User: The target is an SMI1 / KNR4 family (SUKH-1) protein from Pedobacter.

Target sequence: MSRSLFAKKDIEELLHLLKRRKARVEHVDEVPVSDVHYLMYISAYEGVEVTPDIELFGYEKALKENRYIEENYPDLSLSLWMIGSSGQGDGWFLDRNSGFILFYDHDQGEYNEKSGFLSFQIGFLEFIQAAFLFQEFESLLEEDHSVEESEKLLKIGLDAINPIIFDLYPYKY

Starting minibinder: SLEERIEKLAHAITSHLRLIDRLADKVEQKLDEGDYEEARATAEIALPFIDRAIKLIEDFIEKIEEYLRQ

This is the structural model for those sequences.
């Protein structure tokens, strides 16, 4: 089968890279988002650190983190669902209304207004597709591959998902 | 919790330092092979990871100091 570096993966290919839960989540209705791909993920798969900058929470951690937001920032909880974090403490979110991925830079301090969140204007599927390309790039840096070629291939792969991603991703190489 | 923040920072520091160490090994390998252009490129791509590791370590120290004041 033909394999090219940085090829975009469809949802089935992505899910095969993830670890399945022993039992499906019984009460997925506690997750107040409608993104189909996120619901497929959160109901059946364990959390994963795709790169040090992108940890995707599993069901229990997502509930725990979002309870904190609901208790301490109730207005934001109405429009945001936290799906992950970075090692630095940055936050990855789904906008509950638009379905877009949002990013919050921890250097801003406490969550404040929605204007402090950067919208990627992509949904969960495109986000997780991109996350695995970043993982592949970081893995390739360790191998006997040209750094310059790897950077070009990464940009081509990200642009094939959505051209907005390369420019907006906060962790520049 | 503060403890959870500290543990996550420590994990992120370790992950960055491991990659930086492997990139340093690759620089030495490329020098041994006589590929000075790839050695330079490998050293250059390490810079953003080093910059992030410094920030992570600074944040970790700040959180440890906060924890010790409790």
């Amino acid at each position: 089968m033909s394999r090219s570096l940085f090829a975009k993966k469809d949802i089935e290919e992505l899910l095969h890279l993830l670890k399945r839960r022993k039992a499906r989540v019984e009460h997925v209705d506690e997750v107040p988002v409608s993104d189909v791909h996120y619901l497929m993920y959160i109901s059946a798969y364990e959390g994963v650190e795709v790169t040090p900058d992108i940890e995707l929470f599993g069901y229990e951690k997502a509930l725990k983190e979002n309870r904190y937001i609901e208790e301490n920032y109730p207005d934001l909880s109405l429009s945001l669902w936290m799906i992950g974090s970075s090692g630095q403490g940055d936050g990855w979110f789904l906008d509950r209304n638009s379905g877009f991925i949002l990013f919050y830079d921890h250097d801003q301090g406490e969550y404040n207004e929605k204007s402090g969140f950067l919208s990627f204007q992509i949904g969960f599927l495109e986000f997780i597709q991109a996350a695995f390309l970043f993982q592949e790039f970081e893995s390739l840096l360790e191998e006997d591959h040209s750094v310059e070629e790897s950077e070009k291939l990464l940009k081509i792969g990200l642009d094939a998902i959505n051209p907005i991603i390369f420019d907006l991703y906060p962790y520049k190489y | 919790s503060l403890e959870e923040r500290i543990e996550k920072l420590a994990h992120a520091i370790t992950s960055h330092l491991r990659l930086i160490d492997r990139l340093a090994d690759k620089v030495e390998q490329k020098l041994d092979e006589g590929d000075y252009e790839e050695a330079r490129a490998t050293a250059e791509i390490a810079l953003p990871f080093i910059d992030r590791a410094i920030k992570l370590i600074e944040d970790f120290i700040e959180k440890i100091e906060e924890y010790l004041r409790q």

Expert: The structures and binding effects described here, however plausible, are computed rather than measured.

User: What does H16→Y do in the binder's first helix?

Expert: H16 only grazes target P52 and D53. Predicted affinity is essentially unchanged, so the starting design remains the parent. Tyrosine rests against both residues and hydrogen-bonds to D53, apparently for little net gain.

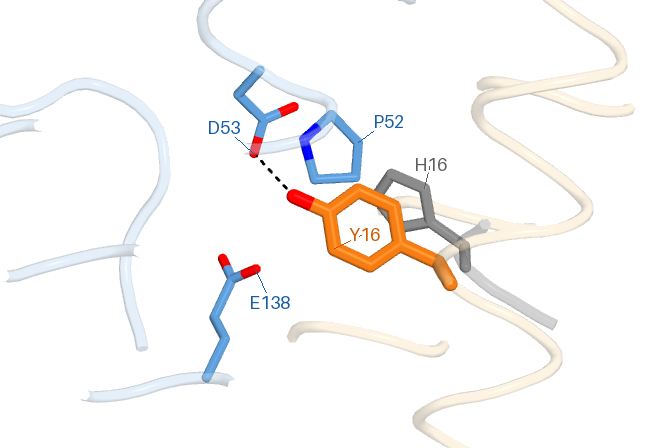
H16→Y near target P52, D53 and E138, with the old side chain gray, the new one orange and target residues blue. In every panel, a dashed line is a polar contact in that particular model; the discussion ignores those that don't recur across predictions.

User: And E44→R, in the second helix?

Expert: E44 has no lasting contact with the target. The mutation is predicted to stabilize the complex, and this design becomes the parent. Arginine forms a salt bridge with target E151, and a positive charge probably suits this acidic stretch better than a negative one.

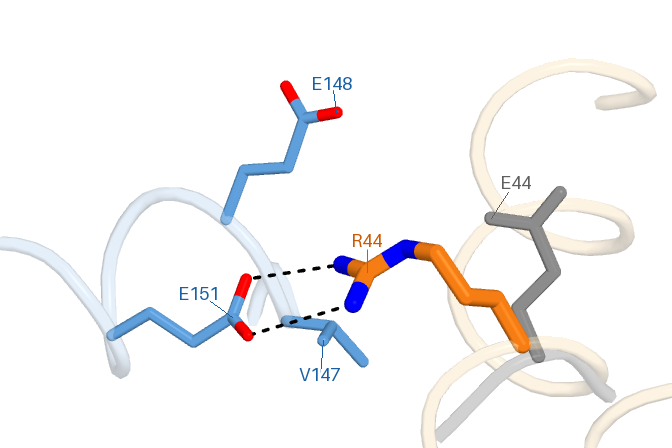
E44→R with target V147, E148 and E151.

User: What about H16→Y, K30→A and T42→S together?

Expert: H16 lies against target P52, K30 pairs with target D144, and T42 brushes target V147. The modelled interface deteriorates, and the parent stays. Y16 again bonds to target D53 and S42 changes little, but A30 gives up the salt bridge. That loss may contribute, though the design cannot separate the three effects.

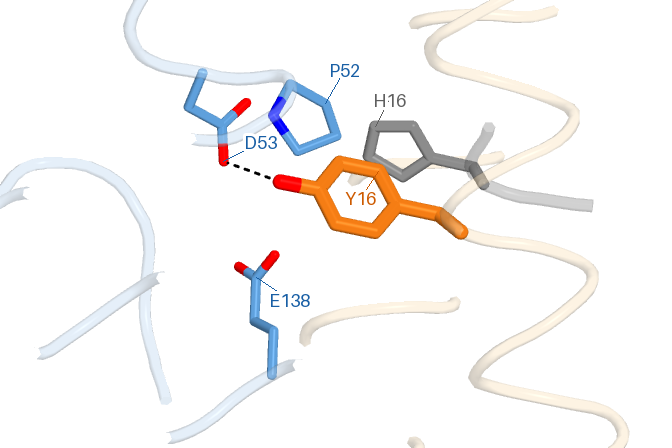
H16→Y with target P52, D53 and E138.

User: And H16→Y with P48→N and L56→A?

Expert: H16 touches target P52, while in the second helix P48 meets target Y173 and L56 meets target Q88. Predicted affinity is higher, so all three carry forward. Y16 hydrogen-bonds to target D53 and Q88, and A56 hardly reaches Q88. N48 lies against target K172 and Y173, bonding to the latter's backbone. Shrinking residue 56 may free Q88 for the tyrosine, but no single mutation can take the credit.

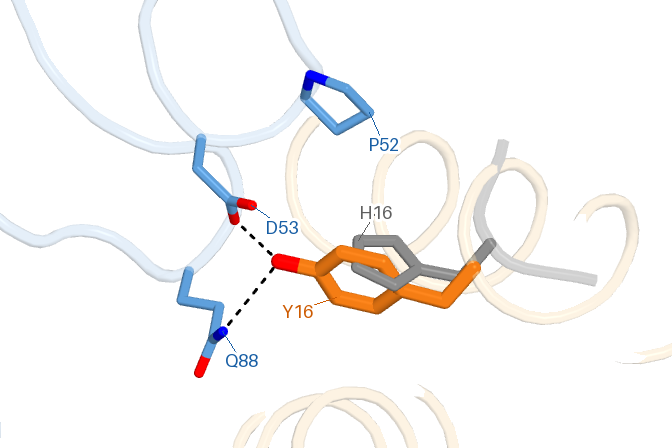
H16→Y with target P52, D53 and Q88.

User: How do K8→I and F49→Y fare?

Expert: K8, in the first helix, forms a salt bridge with target E55, bonds to S85 and touches G87. F49, in the second, rests on target E138 and Y173. The pair is expected to reduce affinity sharply and is dropped. I8 keeps only the G87 contact, while Y49 bonds to E138 and trades Y173 for target L141. Losing lysine's polar partners or adding a hydroxyl to a hydrophobic patch could each be costly.

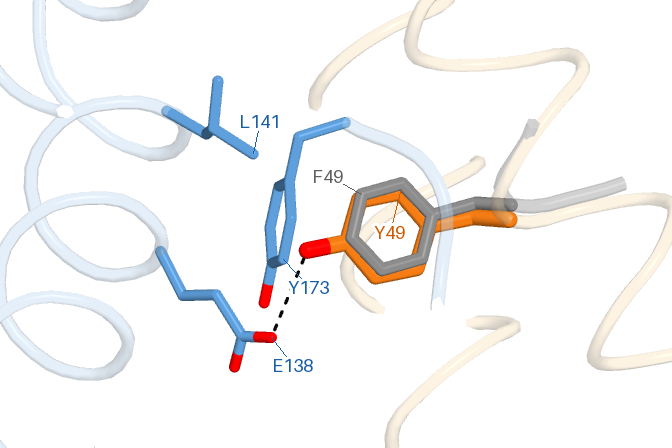
F49→Y with target E138, L141 and Y173.

User: What about R18→Q?

Expert: R18, in the first helix, just reaches target E142. The design is level with the parent by the score and is not adopted. Glutamine finds no steady partner, suggesting that the original contact matters little.

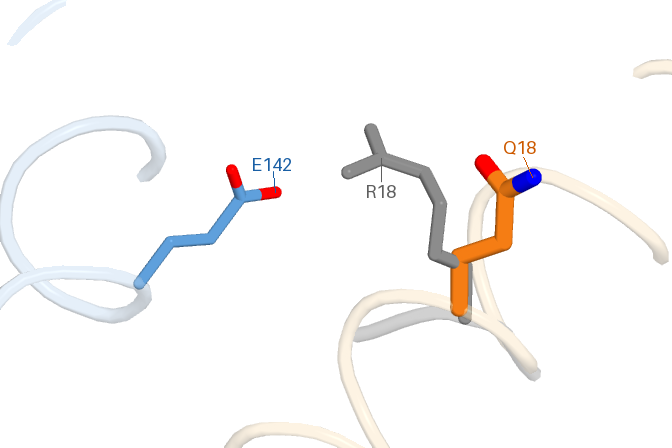
R18→Q beside target E142.

User: And L19→Y, R52→T and D59→L?

Expert: L19 sits against target L141 and E142. R52 forms a salt bridge with target D53 and bonds to the backbone of target Y171 and K172, while D59 bonds to target H106. This combination is predicted to destabilize the complex, so the parent stands. Y19 bonds to target E138 and L59 leans on H106, but T52 only skims target Q88. The loss of arginine's network is a plausible cause.

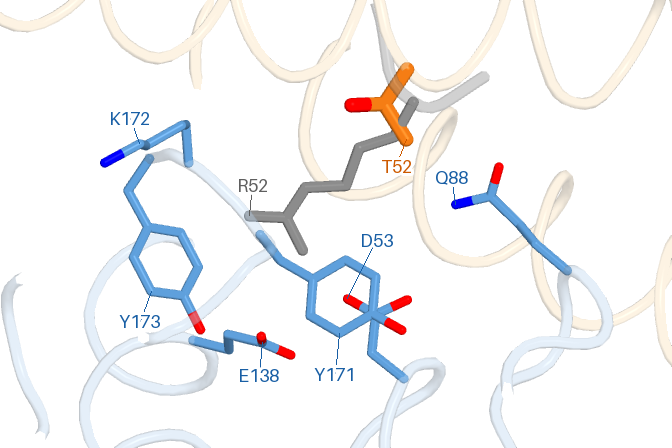
R52→T with target D53, Q88 and Y171 to Y173.

User: What does I45→F do?

Expert: I45, in the second helix, nestles among target L141, V147, E151 and Y173. Predicted affinity is much lower, and the mutation is discarded. Phenylalanine keeps those neighbors and adds target F137, but binder R44 loses its bonds to E151 and Y173, and binder R22 its bond to the target E142 backbone. The ring is probably too bulky, disturbing the contacts around it.

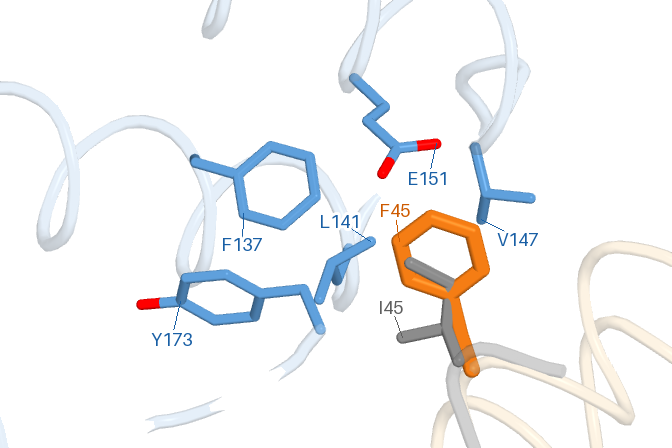
I45→F among target F137, L141, V147, E151 and Y173.

User: How about E4→D, L9→F and R18→M, all in the first helix?

Expert: E4 and R18 lightly touch target K64 and E142 respectively, and L9 rests on target Q88. The modelled interface is about as good as before, leaving the parent in place. D4 forms a salt bridge with K64, while F9 and M18 make no lasting contact. Gains and losses may cancel, or all may be small.

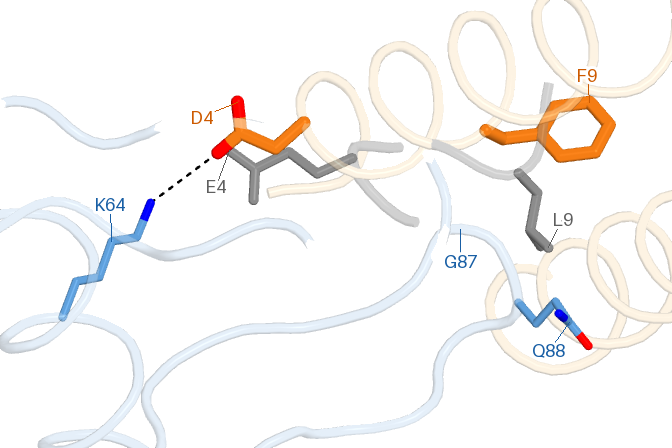
E4→D and L9→F with target K64, G87 and Q88.

User: And R22→K with L23→F?

Expert: Further along that helix, R22 bonds to the backbone of target E142, and L23 touches target L141. The design is far inferior by the score and is set aside. K22 has no steady partner despite keeping the charge. F23 still meets L141, but binder L19 no longer does. Lysine's shorter reach, crowding by the ring, or both could be responsible.

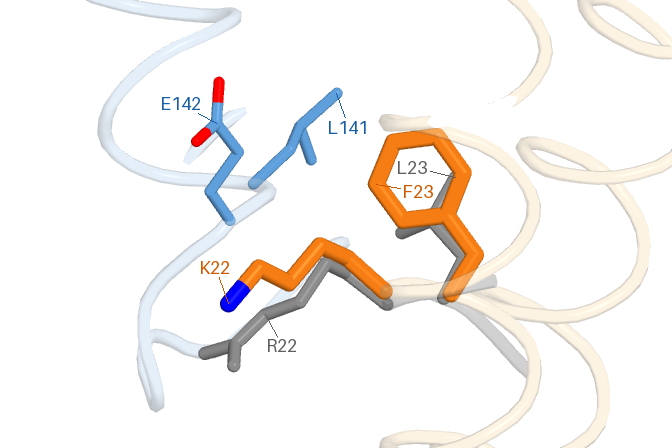
R22→K and L23→F with target L141 and E142.

User: What about R18→N?

Expert: R18 has only its glancing contact with target E142. Predicted affinity holds steady, and the parent is retained. Asparagine makes no lasting contact, again suggesting a tolerant position. Binder R22 also loses its backbone bond here, so that bond alone is unlikely to explain the previous design's result.

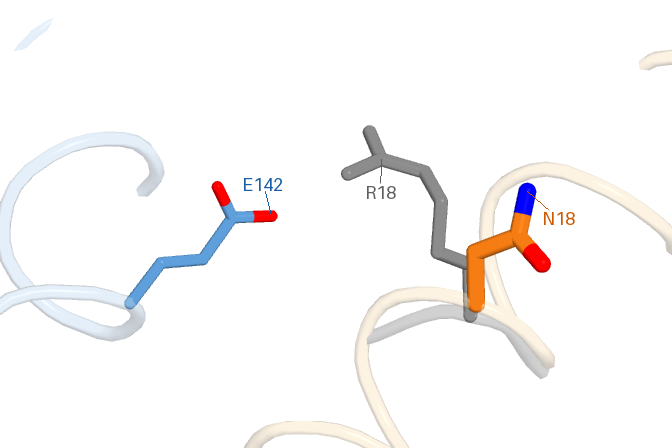
R18→N beside target E142.

User: What happens with K30→A and I45→V?

Expert: K30 pairs with target D144, and I45 contacts target L141, V147, E151 and Y173. Together the mutations are expected to enhance affinity, and this becomes the parent. A30 loses the salt bridge, and V45 keeps just L141 and V147, while binder E38 now also rests on V147. A smaller residue may let the helix settle, but the contacts do not clearly explain the gain.

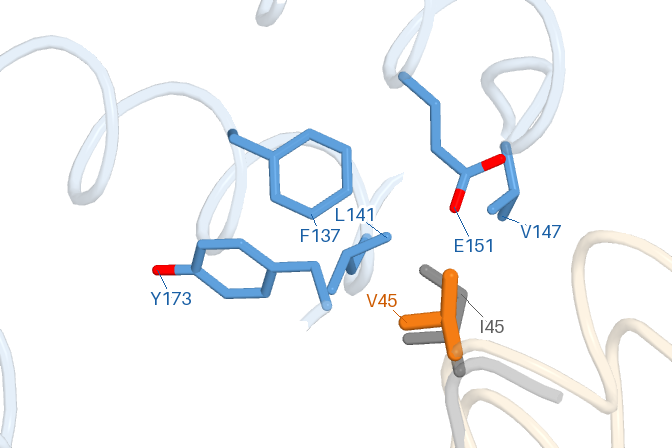
I45→V among target F137, L141, V147, E151 and Y173.

User: And K8→R?

Expert: K8 engages target E55, S85 and G87. No real change in affinity is predicted, so lysine stays. Arginine preserves the E55 salt bridge and S85 bond, and adds a bond to the target S86 backbone. Either long, positive side chain seems to serve.

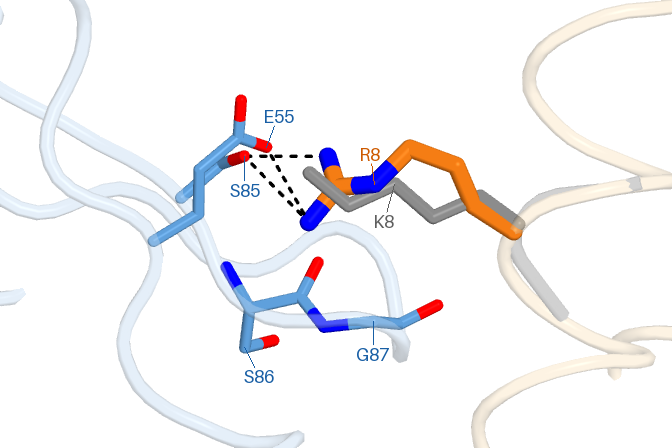
K8→R with target E55, S85, S86 and G87.

User: How do R5→Q and S15→V fare?

Expert: R5 bonds to the backbone of target G87 and Q88, and S15 touches target P52. By the score this design roughly ties with the parent, which is kept. Q5 loses those bonds, while V15 maintains the P52 contact. The bonds may be dispensable, or valine may compensate.

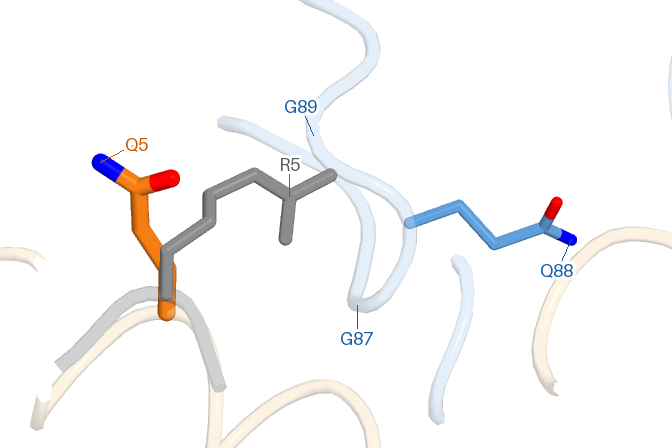
R5→Q with target G87, Q88 and G89.

User: What about E37→S with V45→I?

Expert: E37 sits near the like charge of target E148, and V45 touches target L141 and V147. The modelled interface neither improves nor deteriorates appreciably, and the parent stays. S37 hydrogen-bonds to E148, and I45 keeps valine's partners. Both branched residues appear to fit, although relief of the repulsion could mask a cost of isoleucine.

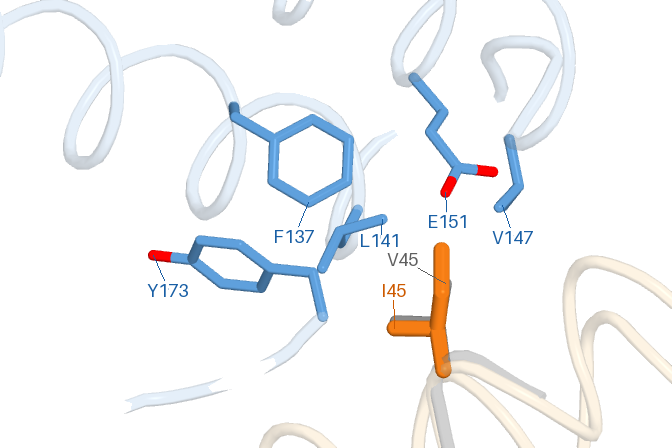
V45→I among target F137, L141, V147, E151 and Y173.

User: And R22→N with R52→V?

Expert: R22 holds the backbone of target E142, while R52 links target D53 with the target's tail, Y171 to Y173. The pair is predicted to destabilize the complex greatly and is rejected. N22 scarcely reaches target L141 and E142, and V52 only grazes target Q88. Both are probably too short to replace arginine, and neither offers a positive charge to this acidic surface.

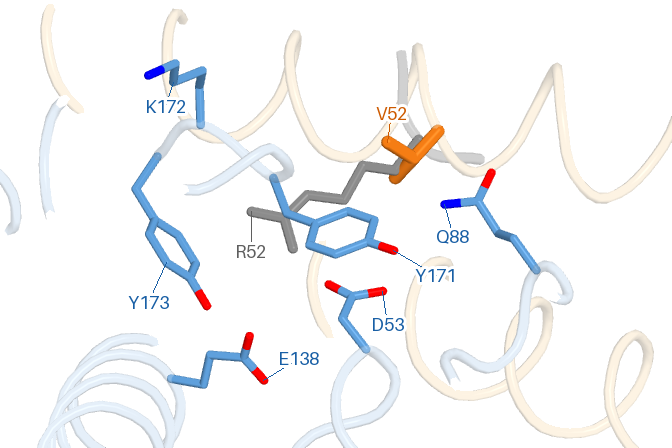
R52→V with target D53, Q88 and Y171 to Y173.

User: What do L9→N, R22→Q and E38→V do?

Expert: L9 rests on target Q88, and R22 bonds to target E142. E38, early in the second helix, hydrogen-bonds to target S146 and the backbone of target V147 and E148. Predicted affinity is lower, so the parent stands. N9 bonds to the target G87 backbone, Q22 touches E142 without bonding, and V38 merely brushes E148. Glutamate may cap the start of a target helix, which valine cannot do, though the other mutations could share the blame.

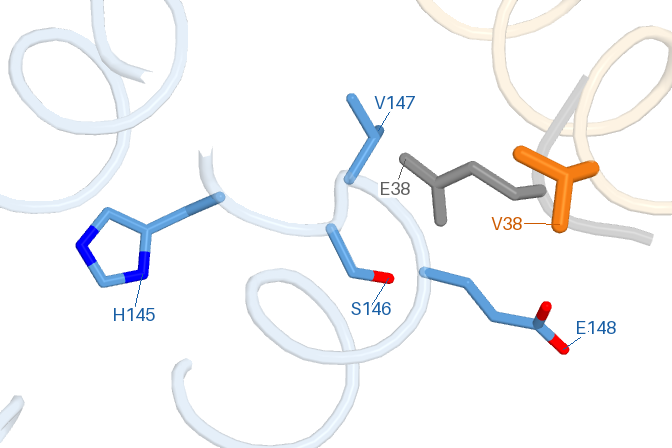
E38→V with target H145, S146, V147 and E148.

User: Which design comes out best overall, and what does this target want from a binder?

Expert: The design carrying H16→Y, K30→A, E44→R, I45→V, P48→N and L56→A is far superior to the start by the score, and its interface is predicted with confidence.

Its sequence: SLEERIEKLAHAITSYLRLIDRLADKVEQALDEGDYEEARATARVALNFIDRAIKAIEDFIEKIEEYLRQ

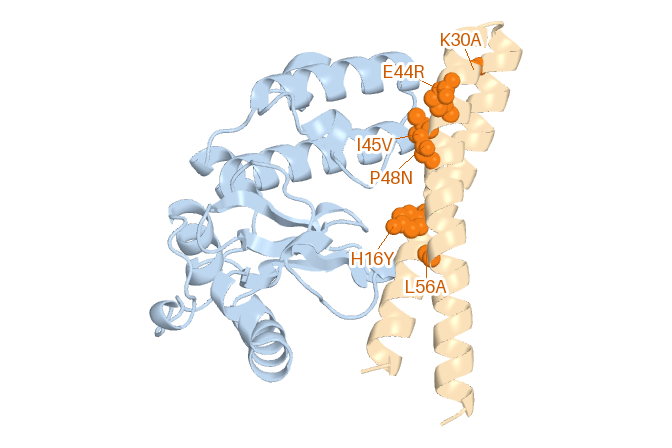
The final complex, with the target pale blue, the binder pale orange and side chains that differ from the start as orange spheres.

The predictions favor moderately sized hydrophobic residues against target L141 and V147, surrounded by polar contacts. Binder position 45 suits valine or isoleucine, and the nearby L19, L23 and F49 are best retained. They also favor positive charge facing the target's acidic residues: lysine or arginine at binder position 8, and arginine at 22, 44 and 52, although R44's salt bridge is absent from the final model. Binder E38 and N48 supply hydrogen bonds to the target backbone, and Y16 reaches target D53 and Q88 alongside a small residue at 56. Position 18 tolerates change.

The things to avoid are a bulky ring at 45 and, with less certainty because the mutations come in groups, larger aromatics at 19, 23 or 49 and shorter, uncharged side chains at 8, 22, 38 or 52.